Side-chain swaps in an antibody Fv against a CSD domain-containing protein

The target was a CSD domain-containing protein from Gammaproteobacteria: MLEGTVKWFNNPKGYGFIQAQEATENQDVLIHYSVIEMEGFKTLKAGQSVQFEIGQGPKGLIATKVIPGNSGEQSGDKQGDTPASREESLPA

The starting Fv, with its heavy (H:) and light (L:) chains each numbered sequentially, was: VH: QVQLVQSGAEVKKPGASVKVSCKASGYTFTNSDSHWVRQAPGQGLEWMGYISFYNGETKYHQNFKDRVTMTRDTSISTAYMELSRLRSDDTAVYYCARHDILLLIPDALAYWGQGTTVTVSS VL: DIVMSQSPSSLSASVGDRVTITCKSSQSLDESDYSWLTLAWYQQKPGKSPKLLIYWTDTRESGVPDRFSGSGSGTDFTLTISSLQPEDFATYYCQQSKDDTTFGQGTKLEIK

Predicted starting complex, target first:
Amino acid sequence: MLEGTVKWFNNPKGYGFIQAQEATENQDVLIHYSVIEMEGFKTLKAGQSVQFEIGQGPKGLIATKVIPGNSGEQSGDKQGDTPASREESLPA
Amino acid sequence: QVQLVQSGAEVKKPGASVKVSCKASGYTFTNSDSHWVRQAPGQGLEWMGYISFYNGETKYHQNFKDRVTMTRDTSISTAYMELSRLRSDDTAVYYCARHDILLLIPDALAYWGQGTTVTVSS
Amino acid sequence: DIVMSQSPSSLSASVGDRVTITCKSSQSLDESDYSWLTLAWYQQKPGKSPKLLIYWTDTRESGVPDRFSGSGSGTDFTLTISSLQPEDFATYYCQQSKDDTTFGQGTKLEIK
Repeated sequence: MLEGTVKWFNNPKGYGFIQAQEATENQDVLIHYSVIEMEGFKTLKAGQSVQFEIGQGPKGLIATKVIPGNSGEQSGDKQGDTPASREESLPA
Repeated sequence: QVQLVQSGAEVKKPGASVKVSCKASGYTFTNSDSHWVRQAPGQGLEWMGYISFYNGETKYHQNFKDRVTMTRDTSISTAYMELSRLRSDDTAVYYCARHDILLLIPDALAYWGQGTTVTVSS
Repeated sequence: DIVMSQSPSSLSASVGDRVTITCKSSQSLDESDYSWLTLAWYQQKPGKSPKLLIYWTDTRESGVPDRFSGSGSGTDFTLTISSLQPEDFATYYCQQSKDDTTFGQGTKLEIK
């Protein structure tokens, strides 16, 4: 897992970018809400800490998994045991 | 492969409602938004809105917000679009369309249904 | 709404020709400092559903031949077909997704 911060996230559209400085060779990392591991509506804030995994996309790095850090006021660390995923979620 | 199969053609009178269904197969229901786009005869594409399969949230284009309702049934992988108070200028082909979550492409519509012709005539 | 204006509205061309279709938006399609996120191109043949060709301004969808290319930023975007094939005669639409979704009015490409 790499560590970084959210550059910005467009909540209505569900996408944004992460920055991790030298960890990603100063490349921004595209993030879609579907790879965010949190409960409820998947959202991020500019400046929020995250842990993430990367892959190569057509425009550069993409996030393949994102775990919100516990330093901002994130949801996701207080709910039940059923994390969101790309596949159909198990019942909560 | 992914397929979106829509319900059959409809003929309606002005003032009626129509409900079009769109069943997805080969596709995880909860990982994309379902968009609806219509095309009047000889005209271009007109976006109507979407419904999130994840949480059921909708966004409707201003031109339709008072007359359109989008719903989904996750148990049968089906999205629905209902347009009420039909007028003759609602005569069009109605498409459902979806993005592919594996491509991480917001609002680019990779999969399209075959279209449903709705004719509104007095 | 962001209005998308395509040019030309129609075009006649021969197999082997190079064709350029332009799309102008009424507002910048830039999303923050990214100029490419919110523009796509579609192909539609008579009686058929639209088919995604290009997303993110210049990225080809899987299975789309490399004779199709996209470019542009801000308010001005271009779809280019470098050497027309018989199967390329269709109507082409641009799409913005910055504010809701709006399609251009279409460009009909016909065989000469």

All structures and binding effects described here, however plausible, were computed rather than measured.

The first design swapped H:Pro106 to Asp and L:Asp33 to Ser, and the prediction was that this greatly weakened binding. The proline had rested against target Tyr15, and the light-chain aspartate had formed a salt bridge with target Lys7. No reliable pose emerged, but placing a charge beside an aromatic ring and removing an ion pair could both have been costly.

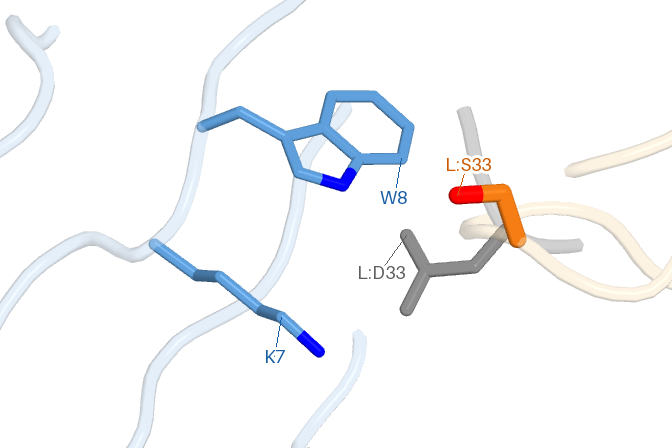
L:Asp33 to Ser near target Lys7 and Trp8, with the old side chain in gray, the new one in orange and target residues in blue. Each close-up shows one of several predicted models, with close polar atoms joined by dashes; some don't hold up in repeat predictions, and the text doesn't count them.

With H:Pro106 to Gln and L:Thr59 to Lys, the modelled binder appeared to bind far less tightly than the starting design. The original residues had lain against target Tyr15 and Pro58, respectively. The variant could not be placed confidently; glutamine may have been too polar for its site, and the new lysine may have been repelled by target Lys59.

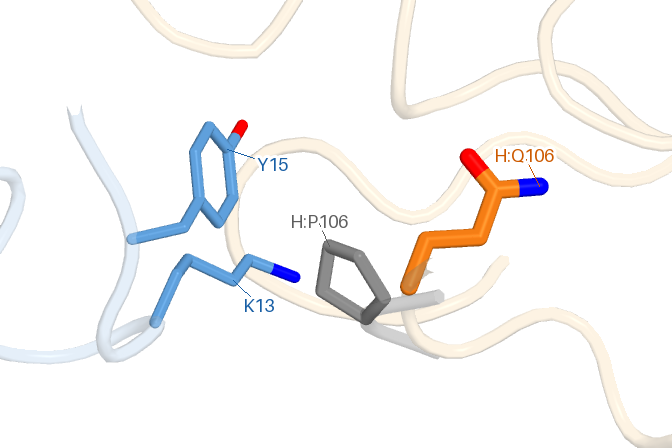
H:Pro106 to Gln, laid onto the earlier pose, near target Lys13 and Tyr15.

For L:Glu31 to Tyr with L:Tyr34 to Gly, predicted affinity was lower than at the start. The glutamate had hydrogen-bonded to target Asn10 and touched Tyr15, while L:Tyr34 had hydrogen-bonded to target Lys7 and Asp28 and packed against Trp8 and Phe17. The new geometry was uncertain, but glycine had no side chain to replace either ring or hydroxyl.

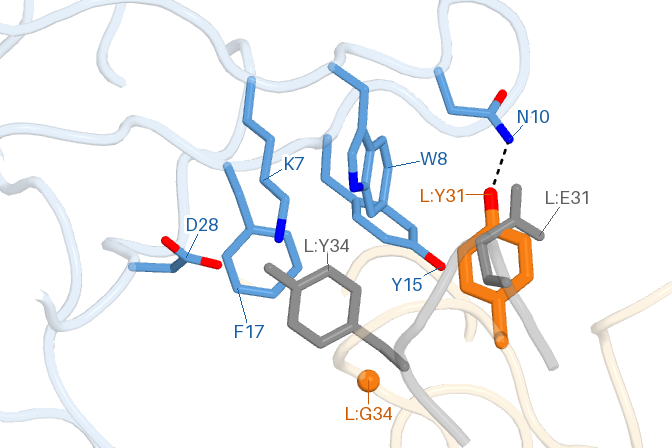
L:Glu31 to Tyr and L:Tyr34 to Gly among target Lys7, Trp8, Asn10, Tyr15, Phe17 and Asp28.

The computed effect of H:Asp33 to Ile and H:Glu57 to Gln was a reduction in binding. The aspartate had only grazed target Tyr33, and the glutamate had lacked a steady partner. With no dependable pose for the variant, these sparse contacts did not explain the loss.

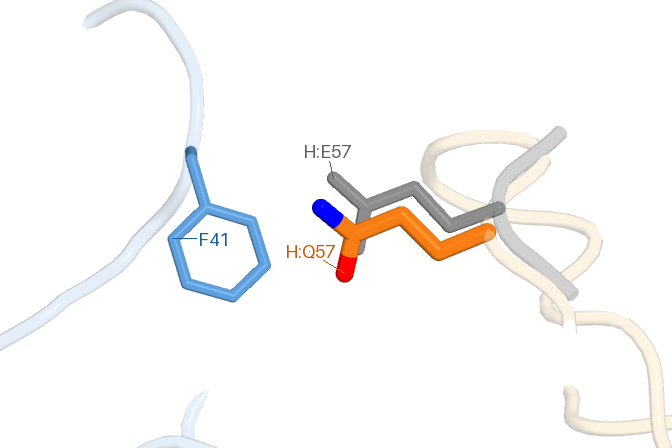
H:Glu57 to Gln, laid onto the earlier pose, near target Phe41.

Swapping L:Leu37 to Phe and L:Thr59 to Val was predicted to leave binding about unchanged. Phenylalanine met target Tyr15 as leucine had, and valine reached target Lys59 as well as Pro58. Elsewhere, heavy-chain contacts formed with target Tyr33 and Phe41, but H:Pro106 left target Tyr15 and L:Tyr34 lost its hydrogen bond to target Lys7. Gains and losses may have cancelled, and the starting design was retained.

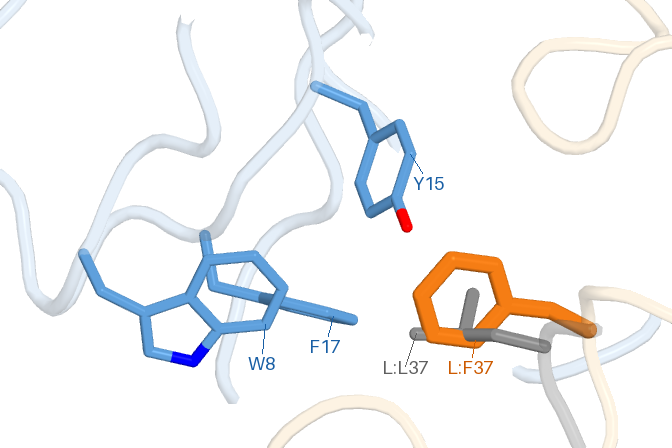
L:Leu37 to Phe beside target Trp8, Tyr15 and Phe17.

With H:Tyr54 to Arg and L:Lys98 to Asn, the binder was expected to hold the target less tightly. The tyrosine had leaned on target Lys42, whereas the lysine had just brushed target Lys13. No trustworthy pose was obtained, though arginine plausibly brought an unfavorable positive charge close to target Lys42.

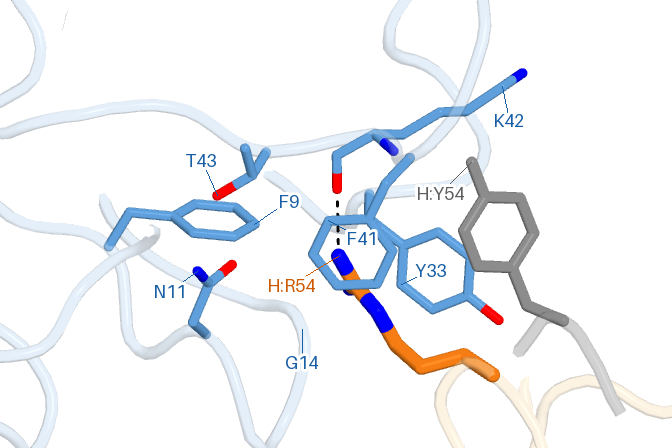
H:Tyr54 to Arg near target Tyr33, Phe41 and Lys42.

The variant carrying H:Tyr54 to Val and H:Glu57 to His had about the same computed affinity as the best design so far. Valine kept the contact with target Lys42 and added Tyr33 and Ser34, while histidine, unlike glutamate, settled against target Phe41. H:Asp33 and H:Ser52 also gained hydrogen bonds to target Tyr33. The added contacts brought no clear predicted benefit, and neither swap was kept.

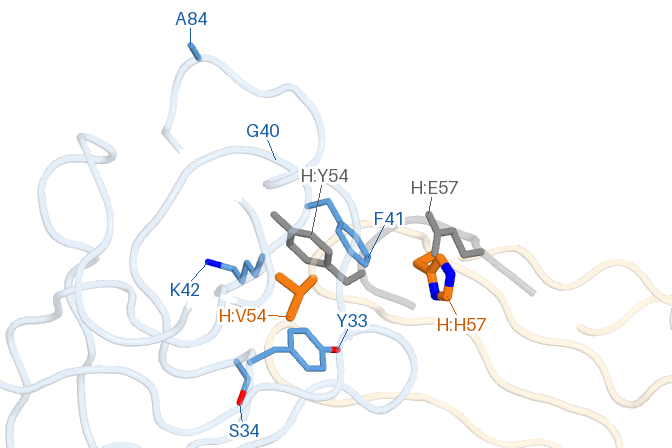
H:Tyr54 to Val and H:Glu57 to His near target Tyr33, Ser34, Phe41 and Lys42.

The predicted effect of L:Leu37 to Val and L:Lys98 to Asn was weaker binding, and the pose was unresolved. Leucine had packed against target Tyr15, which the shorter valine may have failed to reach. However, the loss of L:Lys98, despite its marginal contact with target Lys13, was now common to two poorer designs and could also have mattered.

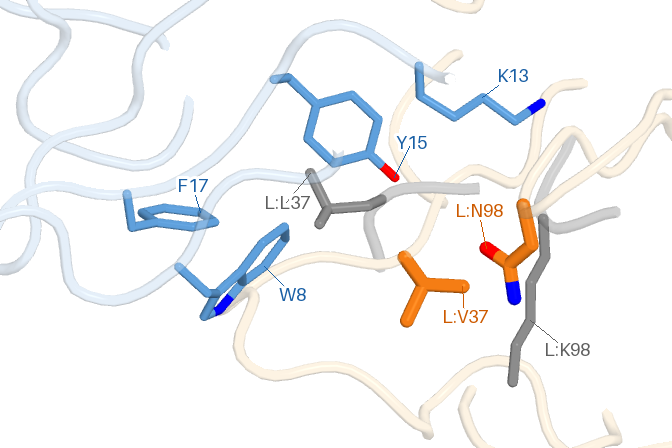
L:Leu37 to Val and L:Lys98 to Asn, laid onto the earlier pose, near target Trp8, Lys13, Tyr15 and Phe17.

For L:Tyr34 to Asp and L:Ser97 to Gly, the expectation was that binding weakened. No reliable structure resulted, but aspartate would have covered target Trp8 and Phe17 poorly and put a like charge near target Asp28. The serine had made a backbone hydrogen bond to target Lys13, which glycine could in principle have kept, though perhaps in a looser loop.

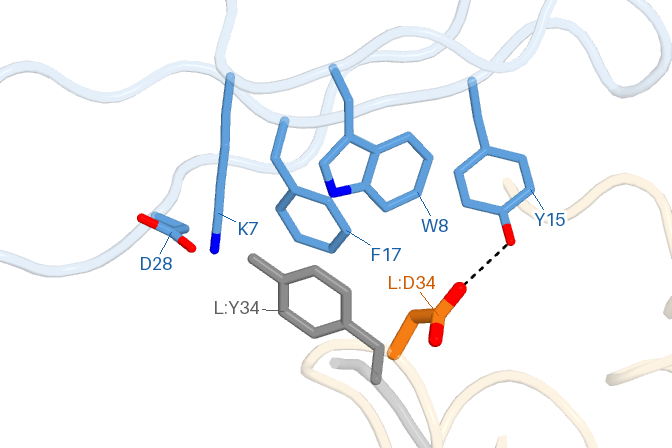
L:Tyr34 to Asp among target Lys7, Trp8, Phe17 and Asp28.

With H:Tyr54 to Arg and L:Glu31 to Pro, the modelled binder appeared to bind less tightly, and its placement was uncertain. Arginine again replaced a ring lying against target Lys42 with a positive charge. Proline could not have reproduced the glutamate's hydrogen bond to target Asn10 and may have bent the loop beside target Tyr15.

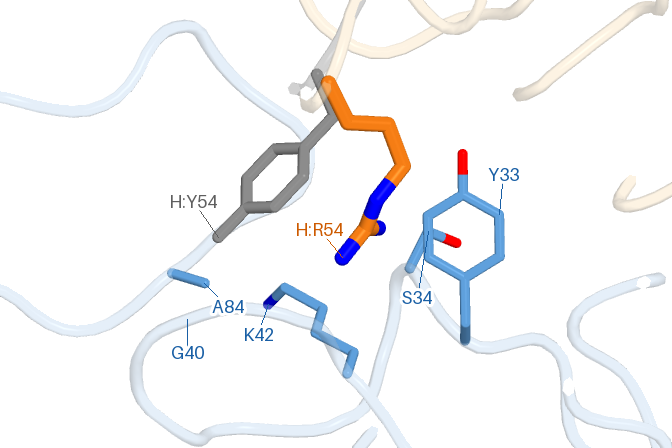
H:Tyr54 to Arg, laid onto the earlier pose, near target Tyr33, Ser34 and Lys42.

After H:Thr28 to Phe, H:Asp33 to Val and H:Tyr54 to Asn, predicted affinity was seemingly the same as at the start. Neither residue at H:28 engaged the target steadily, valine lost a faint contact with target Tyr33, and asparagine skimmed target Phe41 instead of resting on Lys42. The pose shifted, and L:Asp33 came near the like charge of target Asp28. These swaps were not carried forward, but suggested that H:Tyr54 was dispensable.

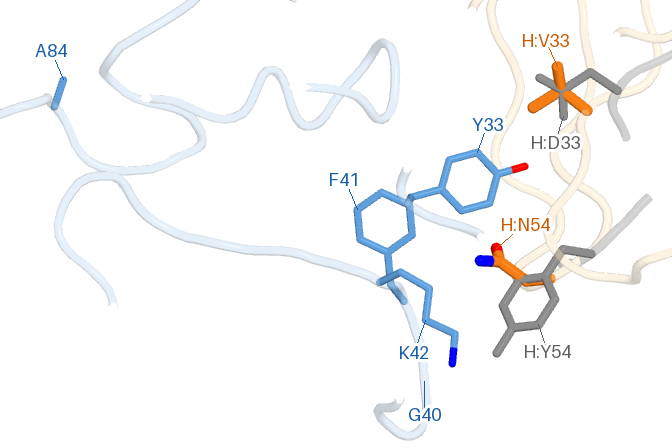
H:Tyr54 to Asn and H:Asp33 to Val near target Tyr33, Phe41 and Lys42.

The modelled effect of H:Thr28 to Tyr and L:Tyr34 to Trp was a drop in binding, with no well-defined pose. Because H:Thr28 had made no lasting contact, the light-chain swap was the likelier cause. Tryptophan, though aromatic, was bulkier and lacked the hydroxyl suited to target Lys7 and Asp28.

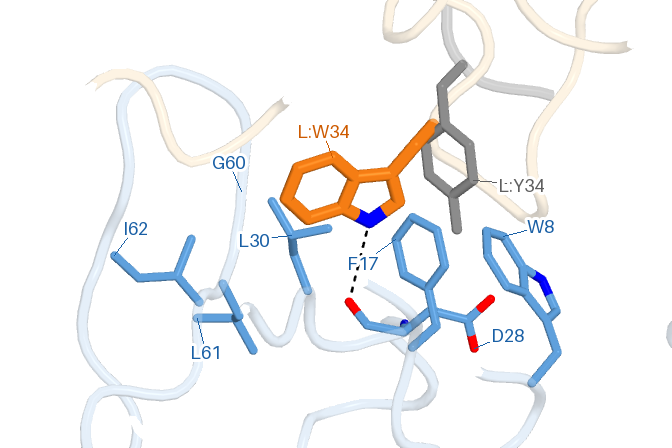
L:Tyr34 to Trp near target Trp8, Phe17, Asp28 and Leu30.

Swapping H:Asp33 to Asn and L:Thr59 to Val was predicted to strengthen binding. Asparagine lightly touched target Pro12 rather than Tyr33, and valine again extended the contact with target Pro58 to Lys59. H:Ile101 gained packing against target Tyr33, although H:Tyr54 left target Lys42 and L:Asp33 approached target Asp28. Valine had earlier been part of a neutral pair, so the gain may have needed the asparagine, or been masked before by L:Phe37. This became the best design so far.

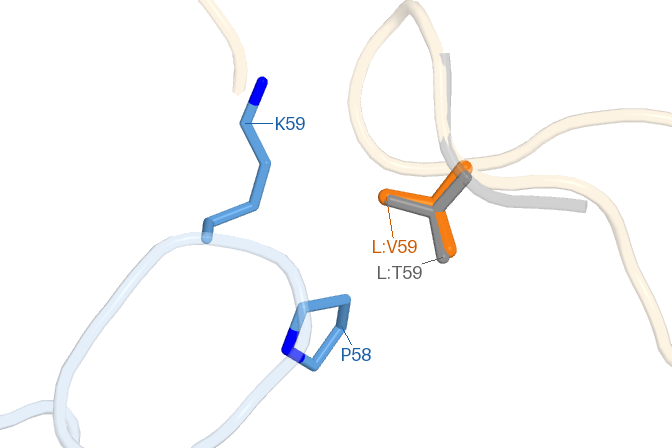
L:Thr59 to Val beside target Pro58 and Lys59.

With H:Tyr54 to Gln and H:Asp107 to Glu added to that design, the binder was computed to bind more tightly. The tyrosine had by then lain against target Phe41 and hydrogen-bonded to its backbone; glutamine contacted both target Tyr33 and Phe41 and bonded to the backbone of Lys42. Glutamate preserved the packing and salt bridge with target Lys13 and, presumably through its extra methylene, added packing and a hydrogen bond with target Tyr15. Both swaps were kept.

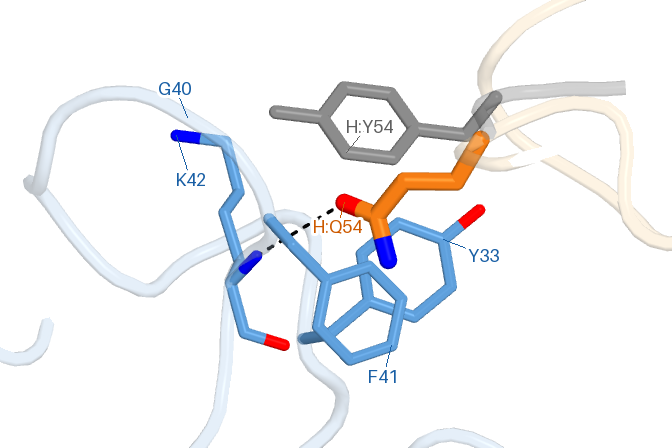
H:Tyr54 to Gln among target Tyr33, Gly40, Phe41 and Lys42.

On adding H:Asn31 to Asp, H:Pro106 to Val and L:Trp36 to Phe, predicted affinity was higher than that of the best design so far. Aspartate retained a backbone hydrogen bond to target Tyr33 and also met Ser34. Valine packed against target Tyr15, where proline had no longer held a steady contact, and phenylalanine took over from tryptophan against target Lys59. H:Thr30 and L:Tyr55 gained contacts with target Tyr33 and Pro58, respectively, while some light-chain contacts with target Trp8 and Lys13 lapsed. Renewed nonpolar packing may have helped, but no swap was tested alone. All three were kept.

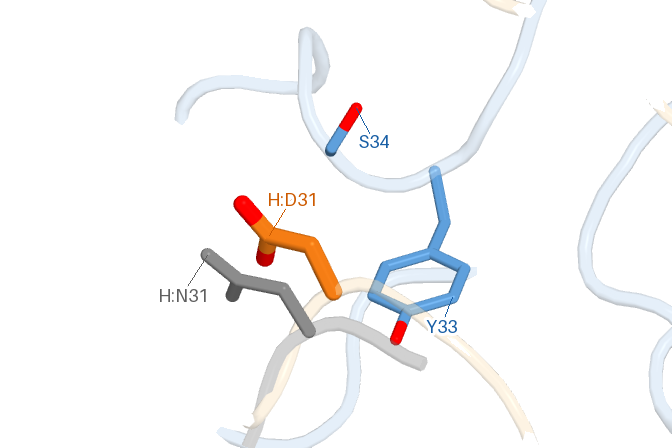
H:Asn31 to Asp beside target Tyr33 and Ser34.

That design was the best overall, with far better predicted binding than the start and an interface modelled with moderate confidence. It carried H:Asp31, H:Asn33, H:Gln54, H:Val106, H:Glu107, L:Phe36 and L:Val59: VH: QVQLVQSGAEVKKPGASVKVSCKASGYTFTDSNSHWVRQAPGQGLEWMGYISFQNGETKYHQNFKDRVTMTRDTSISTAYMELSRLRSDDTAVYYCARHDILLLIVEALAYWGQGTTVTVSS VL: DIVMSQSPSSLSASVGDRVTITCKSSQSLDESDYSFLTLAWYQQKPGKSPKLLIYWTDVRESGVPDRFSGSGSGTDFTLTISSLQPEDFATYYCQQSKDDTTFGQGTKLEIK

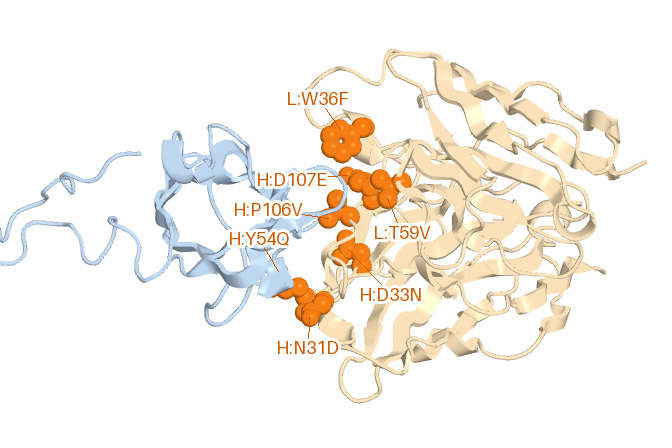
The final complex, with the target in pale blue, the binder in pale orange and side chains that differ from the start as orange spheres.

Overall, the predictions favored covering the target's aromatic residues with well-fitted side chains: tyrosine at L:34 against target Trp8 and Phe17, with hydrogen bonds to Lys7 and Asp28, and nonpolar residues at L:37 and H:106 against target Tyr15. Glutamate at H:107 linked target Tyr15 and Lys13, while H:Ile101 and H:Leu104 covered target His32. Target Pro58 and Lys59 suited aromatic or nonpolar residues at L:36, L:55, L:56 and L:59, alongside a salt bridge from L:Asp58. Around target Tyr33, Phe41 and Lys42, the favored design used a neutral glutamine at H:54 and backbone hydrogen bonds from H:30 to H:32. Although swaps were always made in combination, the predictions argued against replacing L:Tyr34, L:Glu31 or L:Lys98, shortening L:Leu37, putting Asp or Gln at H:106, and placing positive charges at H:54 or L:59, near the target's lysines.